Client: My target is a bacterial relaxase/mobilization nuclease domain-containing protein: MATTKIFSISADDLAALNYIANPDKTDNGRLIITEGCSSDPLQASHDFAEIRKHGTDKSSVLAQHFIVCFKPGEITPERALQLGQEICEHFLKGEYQYFMTCYIDKNHTHLHVVFNKTNCIDGRTF

My starting nanobody is: QVQLQESGGGLVQAGDSLRLSCAASGRTFSIAGTGWFRQAPGKEREFVAGIRRHGNNTHYADFVKGRFTISRDNVKNTVYLQMNSLKPEDTAVYYCAAKRKFGLLDRIEDYDYWGQGTQVTVSS

In silico complex, binder last:
Amino acid sequence: MATTKIFSISADDLAALNYIANPDKTDNGRLIITEGCSSDPLQASHDFAEIRKHGTDKSSVLAQHFIVCFKPGEITPERALQLGQEICEHFLKGEYQYFMTCYIDKNHTHLHVVFNKTNCIDGRTF
Amino acid sequence: QVQLQESGGGLVQAGDSLRLSCAASGRTFSIAGTGWFRQAPGKEREFVAGIRRHGNNTHYADFVKGRFTISRDNVKNTVYLQMNSLKPEDTAVYYCAAKRKFGLLDRIEDYDYWGQGTQVTVSS
């Protein structure tokens, strides 16, 4: 049974992107999927900021961090990424940029998704 | 909202090259992707090539891979289609289109904005 967690990122979305893209955890960057942004964390942070310029929200929130934790042996990393894409399609509806990684860990597979707060269609906040 | 203007069509010989341009104006920041479609007389409009606004993702229809290249100039808000080794079968009106949502580039129903089209005619 998978468990989920979500929290806001307010200080440094580049730091969050660098964190989830850690090559030691993502099979040297192989286990990365993005939507609407570069797979390079620095460029992805710029891609997010470009969209936020057109948003209506004045808060300090930059992005959201969504995590899915799987039980040991429950899923392959590649299948976890496919499932993550399906979740994001349902959840974000193709209207938000996201950067998703799959961590391979001795005990558990984890999905990390950092997605922009600003809707690309109308500038509203998630 | 968004206006699209194609240019660069014309009459060429088989084997020649053409470069199509699609200039976007209006709320261009809301464009997630741009596609080229074509329609020959008596046929349905079909996908040719697409490019995402962010990232370096392109997608091509099977019949044009290797001959056509789609590219983007974000400063000019212009998408290009370089068409090489043209065949008479490539004769069609070529349409530029833009979509607001992320996702697949080759679904005609996902495109929200359309240009008026530019004629490409390839003589044998």

How does it sit?

Consultant: The structures are modelled, and every statement about binding is a prediction from them, not a measurement. Numbering is sequential along each chain, and residues are the nanobody's unless marked as the target's.

In CDR3, F102 rests against target E35, G36, G94 through Q97 and C120, with a backbone hydrogen bond to target G94. R100 touches target I121, and K101 forms a salt bridge with target E95. In CDR2, R52 and R53 pair with target E35 and E50, while H54 meets target G36 and D47. In CDR1, F29 leans on the target's own H54.

Client: What about S30R/R100E/F102I? S30 grazes target C120 and I121, R100 touches target I121, and F102 lies among the target's loops.

Consultant: It comes out far behind the start in the prediction, with no reliable pose. Charge reversal or loss of the ring may contribute, but their effects can't be separated.

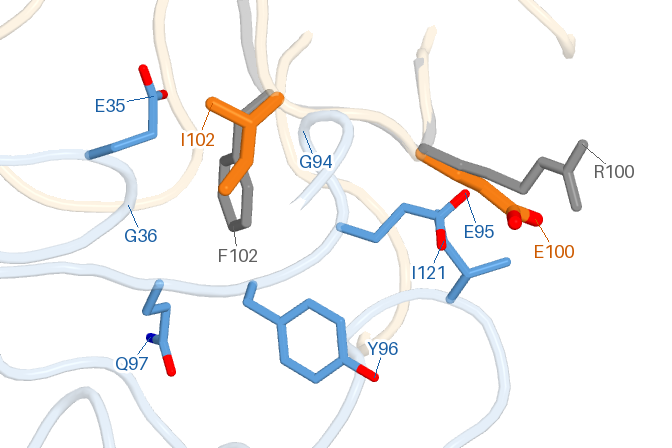
F102I and R100E are overlaid on the starting pose near target E35, G36, E95 and I121, with old side chains gray, new ones orange and target residues blue. In every panel, a dashed line is a polar contact in that particular model; some don't hold up in repeat predictions, and the text doesn't count them.

Client: And K101T/F102I/G103N? Besides F102, that changes the lysine paired with target E95 and a glycine brushing target E35.

Consultant: It is expected to reduce affinity sharply. No dependable placement emerges, perhaps because the positive charge and aromatic packing go together.

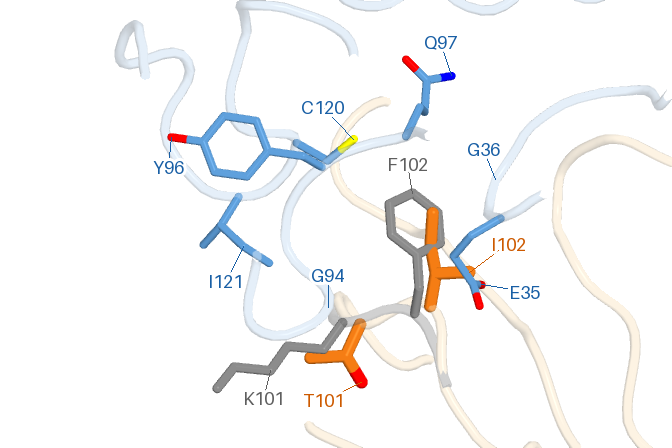
F102I and K101T are overlaid on the starting pose near target G94, Y96 and I121.

Client: What does R52K do to the pairing with target E35?

Consultant: It comes out ahead in the prediction and becomes the current lead. Lysine keeps the salt bridge, and K101 gains contact with target I121. The shorter side chain may let the loops settle better.

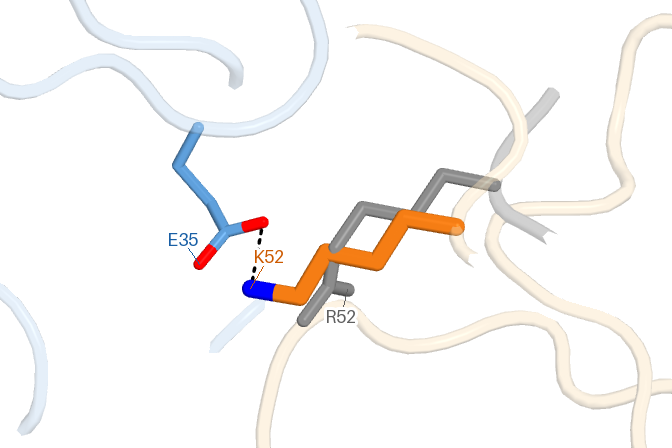
R52K is shown with target E35.

Client: And S30R alone? That serine now has no stable contact.

Consultant: Predicted affinity is about unchanged, so the current lead stays. The arginine only skims target C120 and I121, apparently adding little.

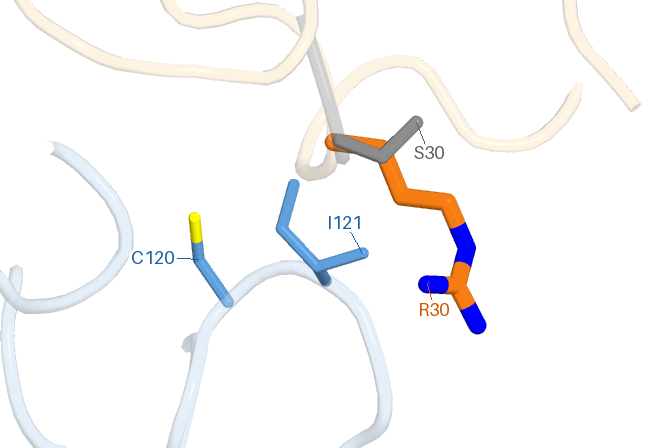
S30R appears beside target C120 and I121.

Client: How about S30R/N56D/K101R? Of the old residues, only K101 engages steadily, at target E95 and I121.

Consultant: This combination is expected to enhance affinity, and all three substitutions carry forward. R30 hydrogen-bonds to the backbone of target I121, D56 brushes target S38, and R101 adds target G94 to lysine's contacts. G103's backbone also bonds to target E35. Since S30R alone is neutral, the gain probably needs at least one of its companions.

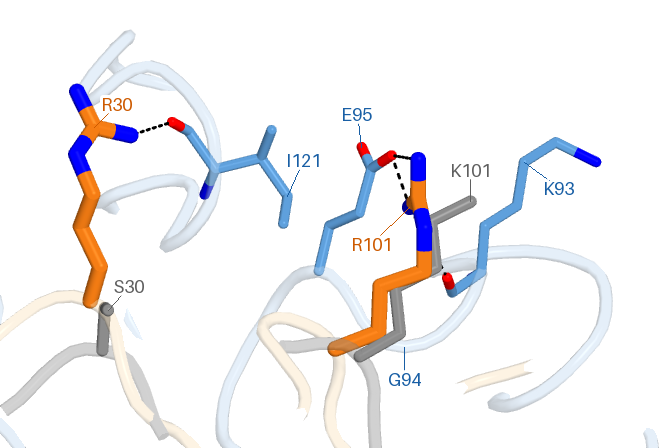
K101R and S30R are shown with target K93, G94, E95 and I121.

Client: What about T34I/R53W/H54Y? T34 and R53 lack steady partners here, while H54 touches target D47 and E50, hydrogen-bonding to the former.

Consultant: The prediction puts it ahead, making it the current lead. Y54 lies against target G36, D47 and I51, whereas I34 and W53 make no lasting contact. Tyrosine reaching a hydrophobic part of the helix is a plausible reason, though this variant doesn't isolate it.

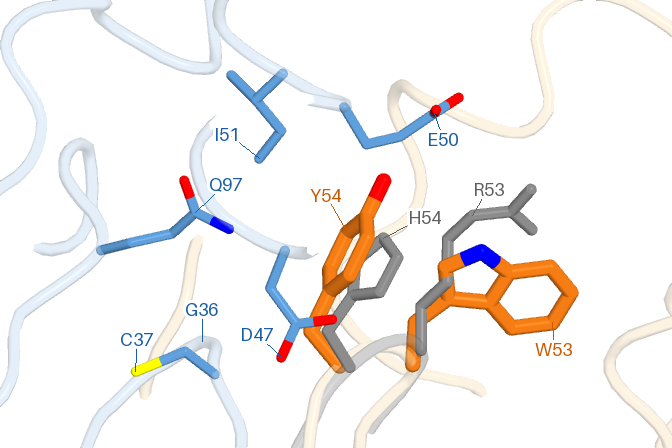
H54Y and R53W appear with target G36, D47, E50 and I51.

Client: And Y54S, replacing that ring against target G36, D47 and I51?

Consultant: Expected affinity drops steeply. Serine reaches only target G36 and C37, and G103 loses its bond to target E35. The ring seems important for spanning the target's loop and helix.

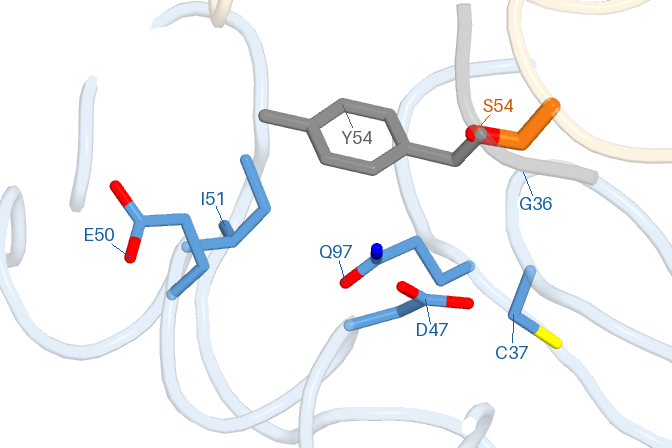
Y54S is shown with target G36, C37, D47 and I51.

Client: What does F102W do where phenylalanine sits among the target's loops?

Consultant: It comes out behind in the prediction. Tryptophan keeps the same partners and adds target I51, so the contacts don't explain the loss. The larger ring may fit less comfortably.

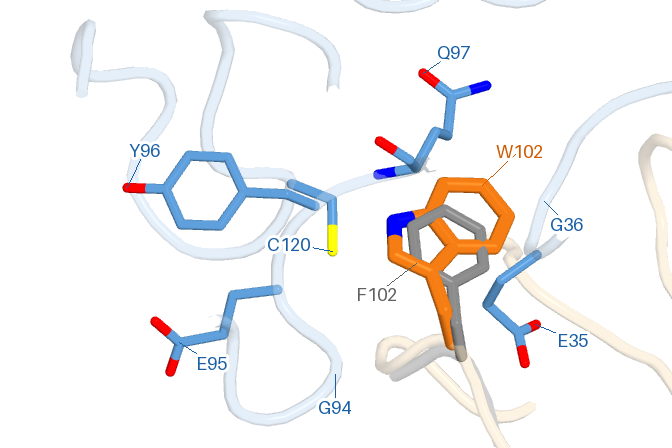
F102W appears among target E35, G36, G94, Y96 and C120.

Client: Consider Y54H/D56G/R101K. Y54 meets the target's helix, D56 has no steady partner, and R101 touches target E95 and I121 while bonding to target K93's backbone.

Consultant: These reversions are expected to reduce affinity greatly. H54 retains only target G36. K101 keeps the salt bridge but loses the backbone bond, and G103's bond disappears too. Losses in both binder loops probably add up.

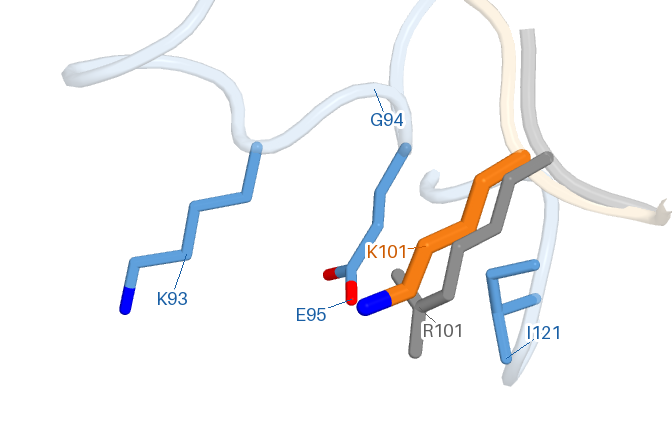
R101K is shown with target K93, G94, E95 and I121.

Client: And Y54R/R100E/F102I? It replaces both packing rings, plus R100, which now touches target I121 and bonds to its backbone.

Consultant: In the prediction, it falls behind. R54 gains a salt bridge with target E50 but leaves target I51, E100 merely grazes target C120 and I121, and I102 loses target E95. R101 also releases target I121, and G103 its hydrogen bond. The new charge pair apparently can't compensate.

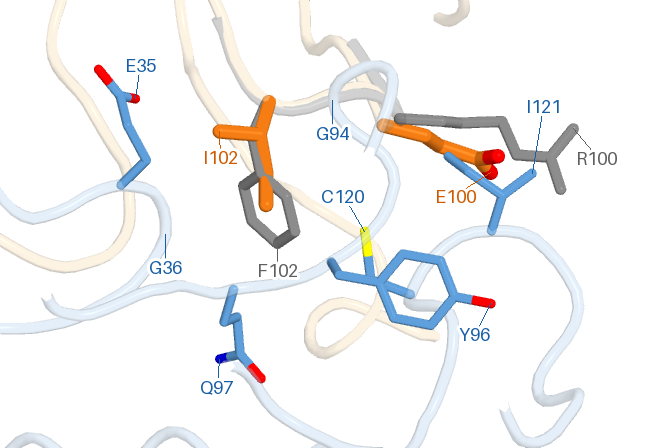
F102I and R100E appear with target E35, G94, C120 and I121.

Client: What about F29L/Y54H/R101Y? F29 rests on target H54, Y54 on target G36, D47 and I51, and R101 pairs with target E95.

Consultant: That variant comes out far behind in the prediction. Its placement is too uncertain to read contacts, but tyrosine cannot supply R101's salt bridge, which may be part of the cost.

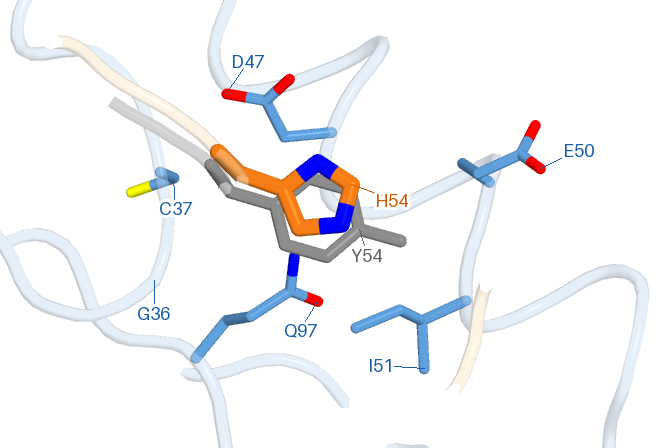
Y54H is overlaid on the current lead's pose near target G36, D47 and I51.

Client: How does R100L/F102L/I108P fare? R100 holds target I121, F102 sits among the target's loops, and I108 has no regular contact.

Consultant: It comes out roughly level in the prediction, so the current lead stands. L102 keeps the backbone bond and all packing partners except target E95. L100 only brushes target C120 and I121, R101 loses target I121, and P108 stays unengaged. Leucine seems an adequate filler at 102, and R100's bond looks dispensable here.

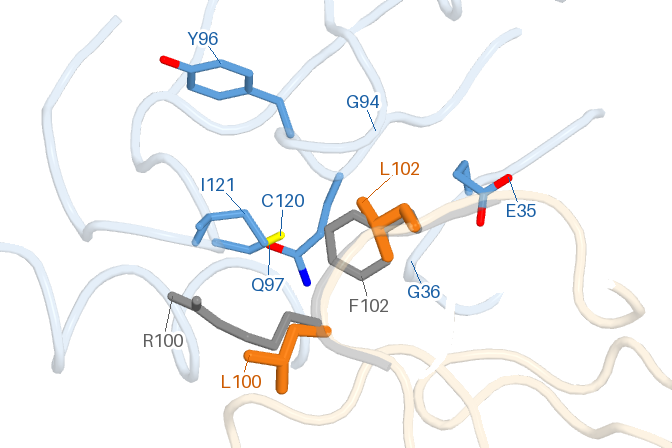
F102L and R100L are shown with target G94, Y96, C120 and I121.

Client: And F29V/Y54W/G55E? Both rings meet helical target residues, while G55 lightly touches target C37, S38 and D47.

Consultant: A large reduction in affinity is expected. V29 still meets target H54, W54 adds target E50, E55 skims target T34 and C37, and R101 loses target I121. Those contacts hardly explain the size of the drop; glutamate near an acidic helix might contribute.

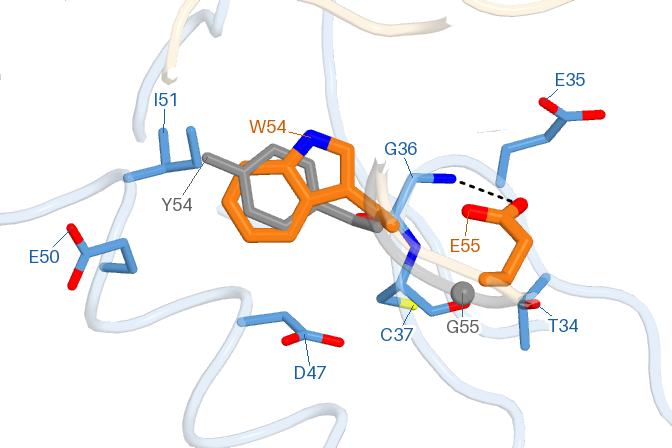
Y54W and G55E appear with target T34, C37, D47, E50 and I51.

Client: What about F29L/G55R/G103Y? F29 touches target H54, G55 lies by target C37, and G103 bonds to target E35.

Consultant: The prediction leaves it far behind. R55 hydrogen-bonds to target T34, and Y103 reaches target E89, K93 and G94. However, G103's original bond is gone, L29 only grazes target I51, and Y54 loses target D47. Bulky replacements for the glycines may displace the loops.

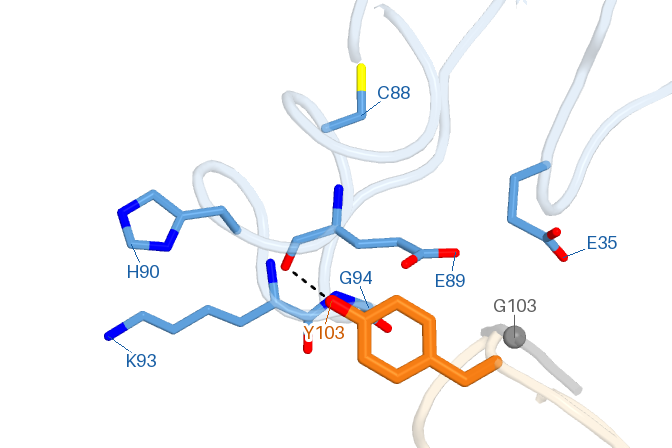
G103Y is shown with target E35, E89, K93 and G94.

Client: And R30I/R100V/F102K? Both arginines bond to target I121's backbone, and F102 nestles beside target Y96.

Consultant: It is expected to reduce affinity severely, and no trustworthy pose results. Neither isoleucine nor valine can make those side-chain hydrogen bonds, and burying a charge at 102 is probably costly.

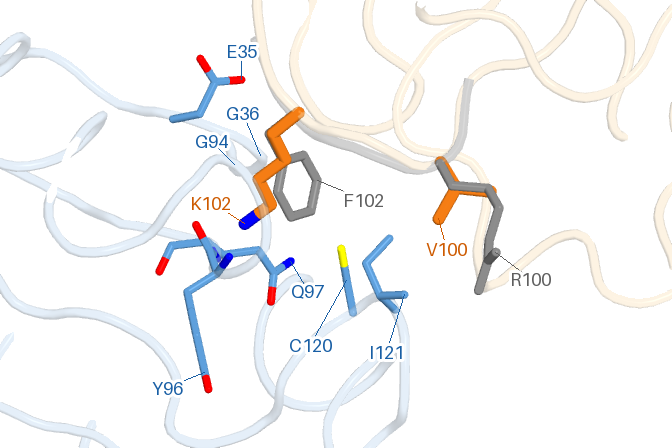
F102K and R100V are overlaid on the current lead's pose near target Y96, C120 and I121.

Client: Which design is best overall?

Consultant: The one carrying S30R/T34I/R52K/R53W/H54Y/N56D/K101R. It comes out far ahead of the start in the prediction, with a confidently modelled interface: QVQLQESGGGLVQAGDSLRLSCAASGRTFRIAGIGWFRQAPGKEREFVAGIKWYGDNTHYADFVKGRFTISRDNVKNTVYLQMNSLKPEDTAVYYCAAKRRFGLLDRIEDYDYWGQGTQVTVSS

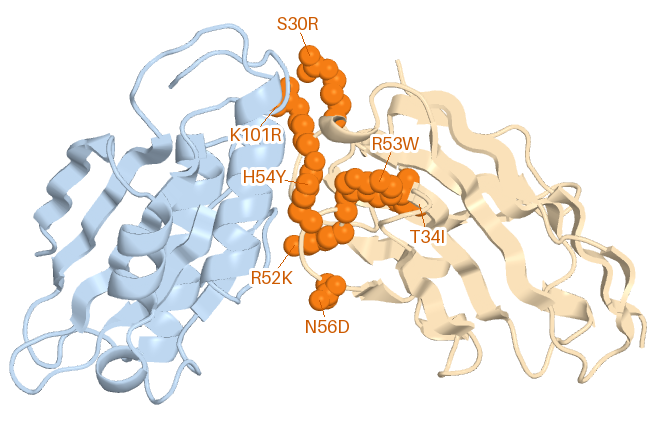
The whole final complex shows the target in pale blue and the binder in pale orange, with side chains differing from the start as orange spheres.

Client: So what does this target want from a binder?

Consultant: The predictions favor hydrophobic packing flanked by positive charges. Position 102 suits phenylalanine among the target's loops, with leucine tolerated in one combination. Position 54 suits tyrosine, spanning target G36, D47 and I51. Lysine at 52 pairs with target E35 and arginine at 101 with target E95, while R30 and R100 add seemingly less essential bonds to target I121's backbone.

Single substitutions argue against serine at 54 and tryptophan at 102. On evidence from combinations only, the predictions also favor keeping F29, G55 and G103, and avoiding glutamate at 100, uncharged residues at 101, and isoleucine or lysine at 102.